A nanobody on a bacterial protein-disulfide isomerase: side chains at a modelled interface

The target is a protein-disulfide isomerase from Psychromonas, a member of a family that makes and rearranges disulfide bonds; the chain used here may be one domain of it. The binder is a nanobody, a single antibody domain that recognises its partner mainly through three loops, CDR1, CDR2 and CDR3. Both chains are numbered sequentially from their first residue. The structures and the changes in binding described here are a model's predictions; none of them was observed in an experiment.

Target sequence: MQGELYFIYDLYCPWSYASTALIKRIQKKYTQLEIHLCHCDHYDGTSSAGYDQVQRVKAETNMRFSAEYLRFVDSPKKSTVLMNFMTWVQEKQPKKALEILSALQDMHFVDGMILGSKRDFNFIIEDFKLSPPNKVFQDKLTNESEYALSELQELQEFMGTNAFPALLLCVDDNAVLLDHARYLNDENAMITYIETLLESK

Starting nanobody: QVQLQESGGGLVQAGGSLRLSCVASGRTSRNYLDVWFRQAPGKERKFVAAILLNLINYAESVKGRFTISRDNAKNTVHLQMNSLKPEDTAVYYCHSLDLKKRKGYWGKGTQVTVSS

Predicted structure:
Amino acid sequence: MQGELYFIYDLYCPWSYASTALIKRIQKKYTQLEIHLCHCDHYDGTSSAGYDQVQRVKAETNMRFSAEYLRFVDSPKKSTVLMNFMTWVQEKQPKKALEILSALQDMHFVDGMILGSKRDFNFIIEDFKLSPPNKVFQDKLTNESEYALSELQELQEFMGTNAFPALLLCVDDNAVLLDHARYLNDENAMITYIETLLESK
Amino acid sequence: QVQLQESGGGLVQAGGSLRLSCVASGRTSRNYLDVWFRQAPGKERKFVAAILLNLINYAESVKGRFTISRDNAKNTVHLQMNSLKPEDTAVYYCHSLDLKKRKGYWGKGTQVTVSS
């Protein structure tokens, strides 16, 4: 299958973390499927996903959450730096973007890192040989991030939902907003669901 | 670079019809969200209709009267406006969002005036 999958997510979101894992398994099956990452900048410093949501993800999926992360699970999160960083990554390193996202999610949910300042990214920058400009680490959206967020909001209004994580699949002349939450722990069922939706007559 | 050119605006009596066109150049894929917006004098720009591949959405105020369509061979988006009302008077703008690049493009607009 050749097409595009638009993944709307926030890196601090445990449901997005589970969805990333599913997407990586789907891409292994559909190696020609292009994955486009759309960070939605959901957390503004006043809230978090919280302990109850993490427990629901643990109950419904195989995702790991460390004691180190759980210590701070209820601390308010602000997605600004992650929005800036991932917007830059998607623009400059699109072929590495899914792998970088997955690695950052592991650093957050398994290693317990906040990912709120430049030093938190040193390992990723070195490991993936990245050269992000200093502006991505500021506590203010870059112009590129503001623009990307505005365009994402237009797409969400068109789709009739701002819920996240969300998956928009575009193959040939068809666009489908996937109901992927039912399949987070069952990649084979998800593949069957996609194939049924896209079966050409 | 993507460029958008609107046409088909003009003056029409209430109850009449107009067909707007937006011709795009420099596009290389079908993954554009194409939108018509309109802006009446002294008012904010408002959504009218949008199309992405097979998906279509309309503002409630135009449902049943306006039809959006896309001719992929000509890279053209159309807005068929029927049963026009004086409150449809506005500058109509074509907007095209490249989903891959997360980049939007605007046309310069075309005036639609509906007289009573």

In the starting model, the nanobody sat across a helix and neighbouring strands of the target. Its L33, A50, L52, L55 and N57 gathered around target F158, a large aromatic residue, while L53 and N54 lay along target D173, N174 and A175. Charge framed this greasy centre: binder R30 formed a salt bridge with target D173, and binder K100 formed one with target E34. In CDR3, H95 hydrogen-bonded to target E154, L97 touched E151, and L99 lay against Y6 and L155. Each design below changed the running best, which at first was this starting nanobody.

The first design carried one CDR2 mutation, L to F at position 53. The leucine had touched target C170, D173, N174 and A175. In silico the two were about level, and the running best stayed as it was. F53 kept the contacts with C170, D173 and N174 but lost the one with A175. Both side chains are large and nonpolar, which may be why the exchange mattered so little.

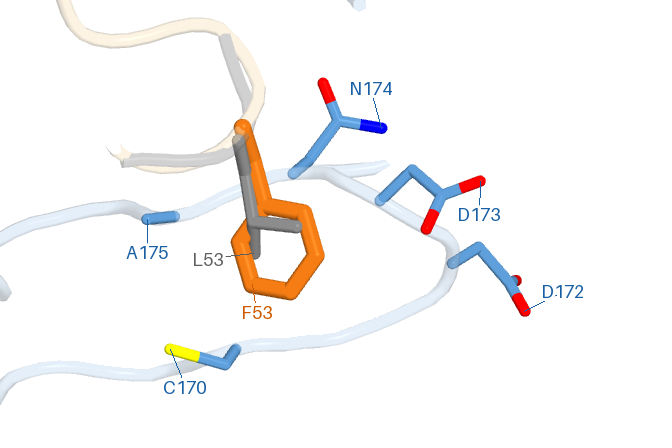
L to F at position 53, with the old side chain in gray, the new one in orange and target residues, including C170, D173, N174 and A175, in blue. Each close-up shows one of several predicted models, with close polar atoms joined by dashes; the description keeps to bonds found in a majority of the models.

Next came L to I at position 52, also in CDR2, where the leucine lay against target F158 and A175. The mutation gave a poorer predicted binder and was not kept. I52 still met F158 but no longer A175, while binder F37 picked up a contact with target E154. Isoleucine is as greasy as leucine but branches differently, so shape, rather than polarity, probably made the difference.

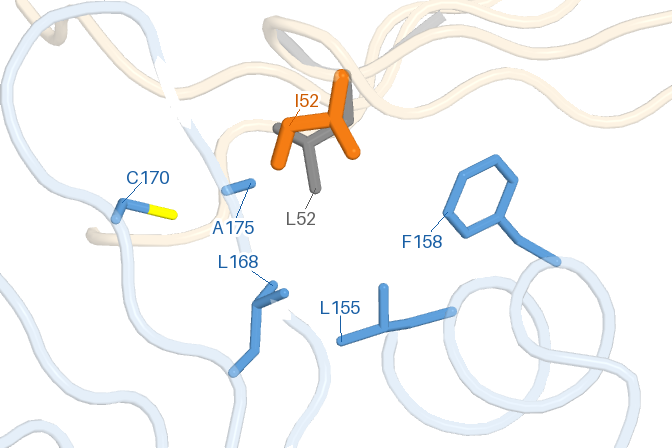
L to I at position 52, near target F158 and A175.

Another design combined R to E at position 30, L to S at position 53 and R to K at position 102. R30 had its salt bridge with target D173, L53 its four contacts, and R102 only light touches around target C38 and E151. Predicted binding was weaker, and the running best was retained. E30 merely grazed target E4, S53 kept only D173 and N174, K102 settled against C38, and the unchanged N54 lost its contact with N174. The likeliest liability is the reversed charge at position 30, beside acidic residues, but the three mutations were not separated.

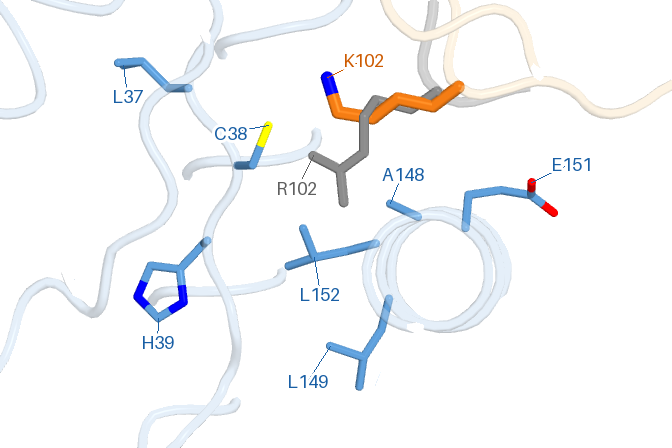
R to K at position 102, near target C38, A148 and E151.

The next design paired A to Y at position 50 with L to F at position 53. A50 had rested on target F158, and L53 had its usual contacts with C170, D173, N174 and A175. Together they were expected to hurt binding badly, so neither was carried forward. Y50 still met F158, and F53 kept all four of the leucine's contacts, so the contacts do not explain the drop. Since F53 alone had been nearly neutral, suspicion falls on the much bulkier Y50, or on the pairing.

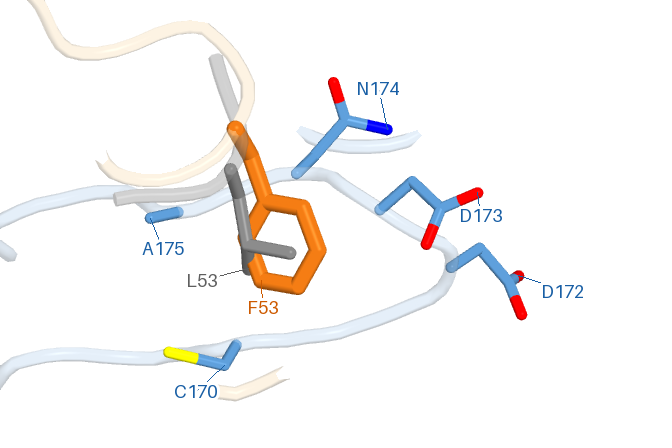
L to F at position 53, from the design that also carried Y50, near target C170, D173, N174 and A175.

Position 33 in CDR1 was then changed from L to R. The leucine had nestled against target E154, L155 and F158. This design was a far poorer predicted binder, and L33 stayed. The model could not place R33 dependably, so no new contacts can be read from it. A long, charged side chain is probably a poor match for nonpolar L155 and F158, even with acidic E154 close by.

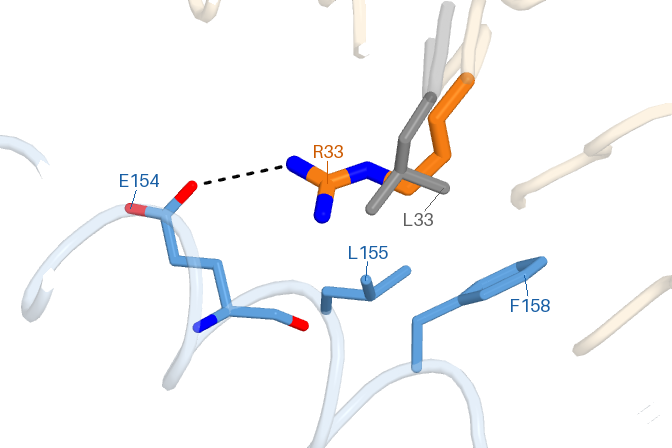
L to R at position 33, near target E154, L155 and F158.

The same leucine was also replaced by glycine, L to G at position 33, which removed the side chain that touched E154, L155 and F158. The design underperformed the running best by a wide margin in silico and was set aside. G33 made only a glancing contact with F158. Binder V35 and L97 moved onto F158 and F47 onto target E157, but N31 lost its hydrogen bond to Y6, L52 its contact with A175, and L55 its contact with F158. The likely cause is the missing nonpolar bulk, which the neighbours did not make good.

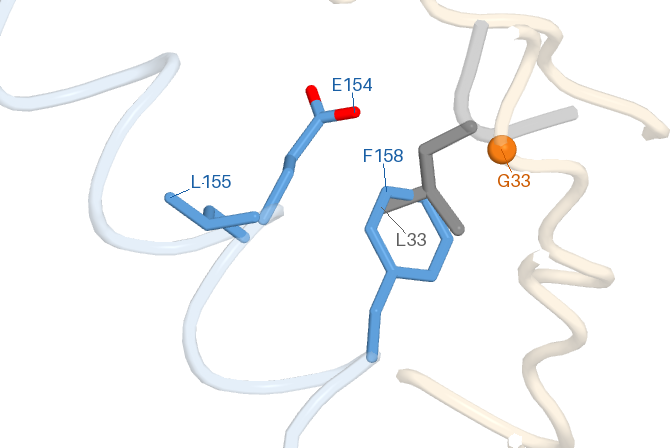
L to G at position 33, near target E154, L155 and F158.

A further design joined N to P at position 31, in CDR1, with I to L at position 51, in CDR2. N31 had hydrogen-bonded to target E4 and Y6 and touched C170; I51 had only brushed F158. This was a better predicted binder, and it became the running best, with P31 and L51 carried forward. P31 gave up the hydrogen bonds but lay against Y6 and C170, while L51 brushed F158 much as before. Proline's rigidity may have steadied the loop, though the contacts do not show this, and the two mutations cannot be told apart.

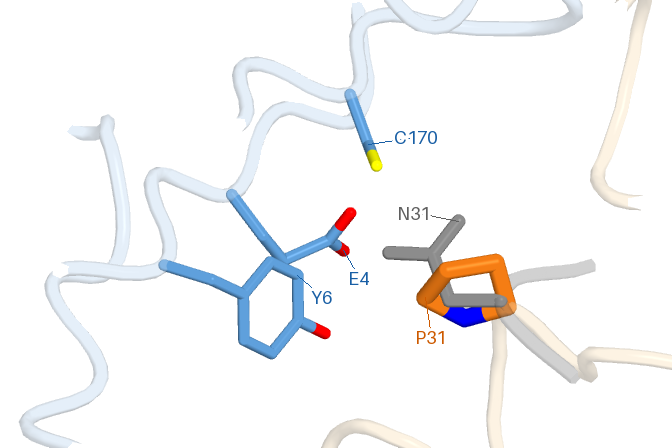
N to P at position 31, near target E4, Y6 and C170.

In CDR3, position 102 was changed from R to L. In the running best, R102 hydrogen-bonded to the backbone of target L37 and touched C38. Predicted binding was stronger, and L102 joined the running best. The leucine turned to target A148, E151 and L152, while binder R30 lost its contacts with Q2 and D172. A nonpolar side chain probably suits A148 and L152 better than a charged one does.

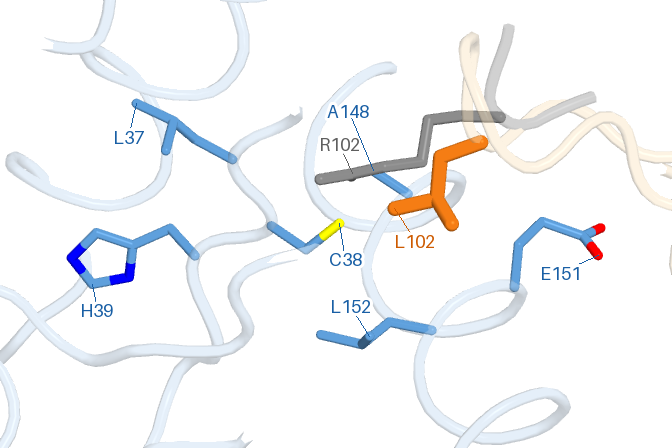
R to L at position 102, near target C38, A148, E151 and L152.

Three mutations then came together: V to W at position 35, L to N at position 52 and L to I at position 55. V35 had barely reached target E154, while L52 and L55 both lay on F158 and A175. The design was a much poorer predicted binder, and the running best was unchanged. None of the three new side chains had a dependable position, so the contacts cannot assign blame. Placing polar N52 against a nonpolar patch is one plausible fault.

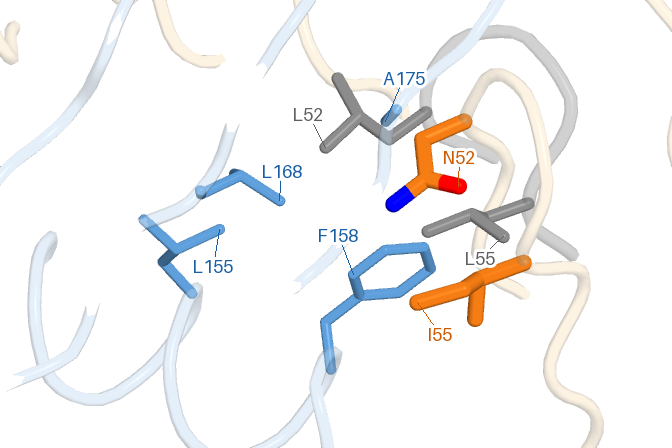
L to N at position 52 and L to I at position 55, laid onto the earlier design's pose, near target F158 and A175.

L to F at position 52 was tried alone, again replacing the leucine that touched F158 and A175. It was expected to hurt binding severely and was dropped. F52 actually touched more of the target, adding L168 and C170 to F158 and A175. Meanwhile R30 lost its hydrogen bond to the backbone of D172, and P31 its contact with C170. The larger ring may have disturbed these neighbours, a reminder that more contacts need not mean stronger predicted binding.

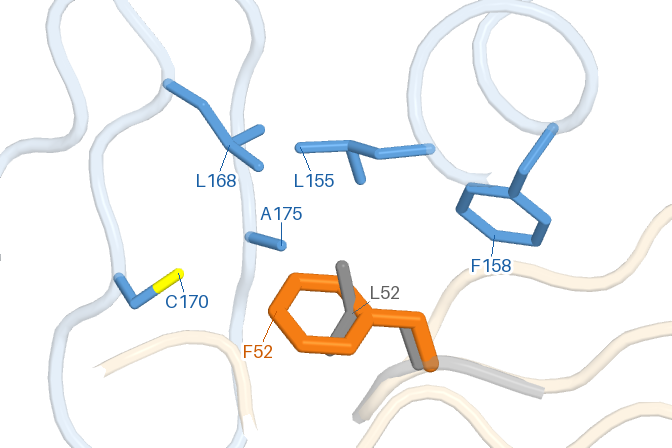
L to F at position 52, near target F158, L168, C170 and A175.

At position 97, in CDR3, L was changed to Y. The leucine had rested on target E151. Predicted binding became far weaker, and L97 was kept. Y97 held on to E151 and added L155, but the nearby L102 lost its contacts with A148, E151 and L152. The bulkier tyrosine may have cost the interface more at L102 than it gained for itself.

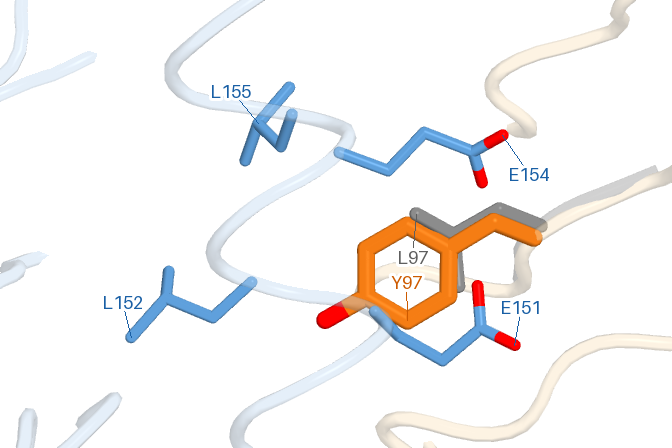
L to Y at position 97, near target E151, E154 and L155.

The following design held L to G at position 33, L to V at position 55 and N to H at position 57. L33 had touched E154, L155 and F158; L55 had touched F158 and A175; N57 had lain on F158 and hydrogen-bonded to its backbone. The combination fell far below the running best in silico and was not adopted. None of the new residues could be placed dependably. G33 alone had done similar damage in an earlier background, so it may account for much of this, but V55 and H57 cannot be judged separately.

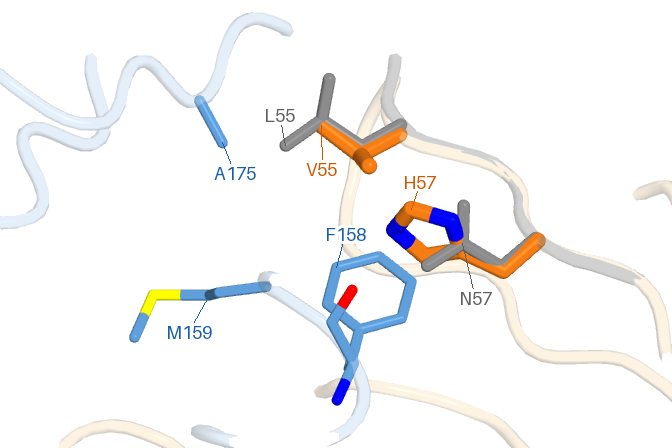
N to H at position 57 and L to V at position 55, laid onto the earlier design's pose, near target F158 and A175.

H to P at position 95 was combined with L to G at position 102, both in CDR3. H95 had hydrogen-bonded to target E154, and L102 had covered A148, E151 and L152. The result was a much poorer predicted binder, and both original residues stayed. P95 had no steady contact with the target, and G102 only grazed Y147 and E151. Binder L33 also let go of E154, and K103 of Y147, while the backbone of K100 gained a hydrogen bond to Y6. Losing a polar partner for E154 and nonpolar bulk beside A148 and L152 would both be expected to hurt.

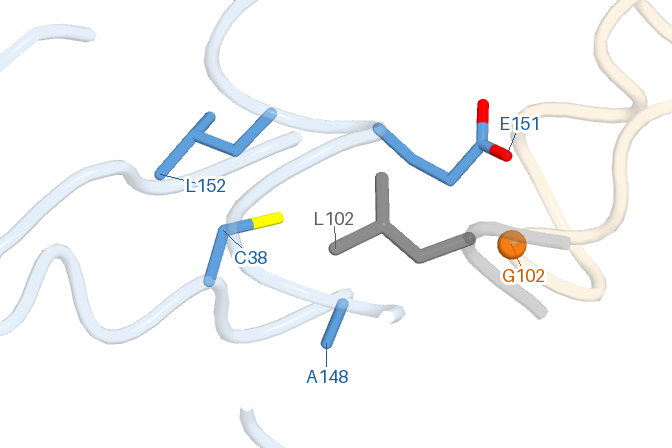
L to G at position 102, near target A148, E151 and L152.

Another combination was N to K at position 57, D to E at position 98 and G to A at position 104. N57 had lain on F158 and hydrogen-bonded to its backbone, D98 had no steady contact, and G104 had made a backbone hydrogen bond to Y147. The design outperformed the running best in silico and replaced it, so K57, E98 and A104 were all carried forward. K57 still lay on F158 but without the hydrogen bond, E98 remained clear of the target, and A104 only skimmed E151. H95 added a contact with E154, while L33 lost E154 and L155. These contacts do not explain the gain, nor which mutation brought it.

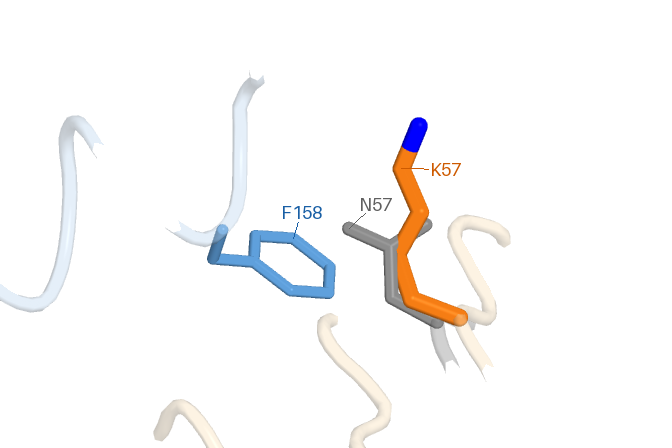
N to K at position 57, near target F158.

L to F at position 52 returned, now with L to N at position 53. L52 had touched F158 and A175, and L53 had touched C170, D173, N174 and A175. Predicted binding was far weaker, and neither mutation was retained. F52 again reached F158, L168, C170 and A175, while N53 kept only D173 and A175. A104 gained E151, but R30 lost its salt bridge with E4 and its hydrogen bond to the backbone of D172. F52 had done badly alone, so it is a likely contributor; the share due to N53 is unknown.

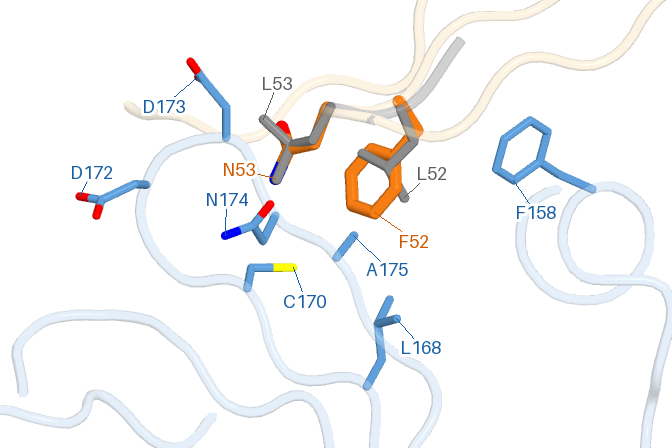
L to N at position 53 and L to F at position 52, near target F158, C170, D173, N174 and A175.

Next, R to V at position 30 was joined with L to T at position 102. R30 had paired with target E4 and hydrogen-bonded to the backbone of D172; L102 had touched A148, E151 and L152. The pair made a much poorer predicted binder, leaving the running best in place. V30 barely met E4, and T102 touched only Y147 and A148. P31 gained E4, but H95 lost its contact with E154, and K100 its salt bridge with E4. Losing the positive charge at position 30 is a probable handicap, though T102 may share the blame.

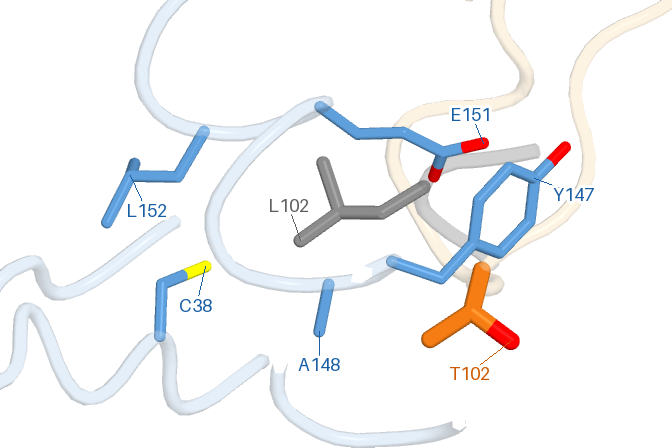
L to T at position 102, near target Y147, A148, E151 and L152.

The last design brought P to K at position 31, L to H at position 52 and K to G at position 100. P31 had touched Y6 and C170, L52 had touched F158 and A175, and K100 had formed salt bridges with E4 and E34 while also touching H36. It was expected to bind far more weakly, and the running best stood. K31 formed its own salt bridge with E34 and touched E4, H52 met F158 and C170, and G100 only grazed Y6, H36 and Q90. R30 gained contacts with Q2 and E4. The new lysine apparently did not make up for the other changes, whose effects remain tangled.

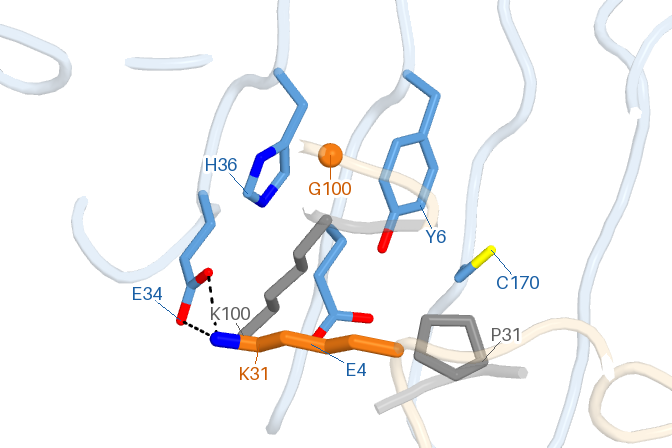
K to G at position 100 and P to K at position 31, near target E4, Y6, E34 and H36.

The overall best was therefore the design with P31, L51, K57, E98, L102 and A104. It is a far better predicted binder than the starting nanobody, and the model is confident of its interface.

Final nanobody: QVQLQESGGGLVQAGGSLRLSCVASGRTSRPYLDVWFRQAPGKERKFVAALLLNLIKYAESVKGRFTISRDNAKNTVHLQMNSLKPEDTAVYYCHSLELKKLKAYWGKGTQVTVSS

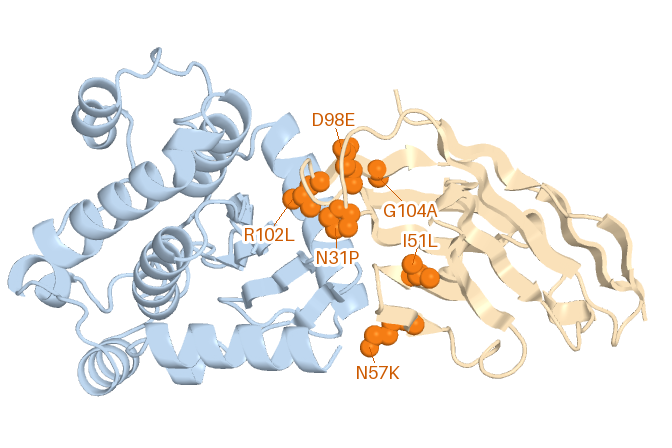
The whole final complex, with the target in pale blue, the nanobody in pale orange and the side chains that differ from the start as orange spheres.

What the predictions favor is a nonpolar centre with positive charge at its edge. Around target F158 and A175, leucine is the best choice seen at binder positions 33 and 52. Arginine or glycine at 33, and isoleucine or phenylalanine at 52, each did worse alone, so both greasiness and shape seem to count. Alanine at 50 probably should stay small. Position 53 accepted phenylalanine about as well as leucine, while serine and asparagine appeared there only in poorer combinations. Leucine also looks right at 55, though its replacements were never tested alone.

Beside target A148, E151 and L152, leucine at 102 improved on arginine, and glycine and threonine appeared only in losing combinations. Leucine at 97 is favored over tyrosine. Near the acidic residues E4, E34 and D173, the model favors arginine at 30 and lysine at 100, though their replacements always came with other changes. Histidine at 95 offers a polar partner for E154, on similarly shared evidence. Proline at 31 and lysine at 57 each arrived in a winning combination, so their own worth is unproven.

The things to avoid are charge or empty space at 33, extra bulk at 52 or 97, and giving up positive charge at 30 or 100 without testing that change alone. It is also unwise to judge a mutation by how many residues it touches: F52 reached more of the target and was still predicted to bind far worse.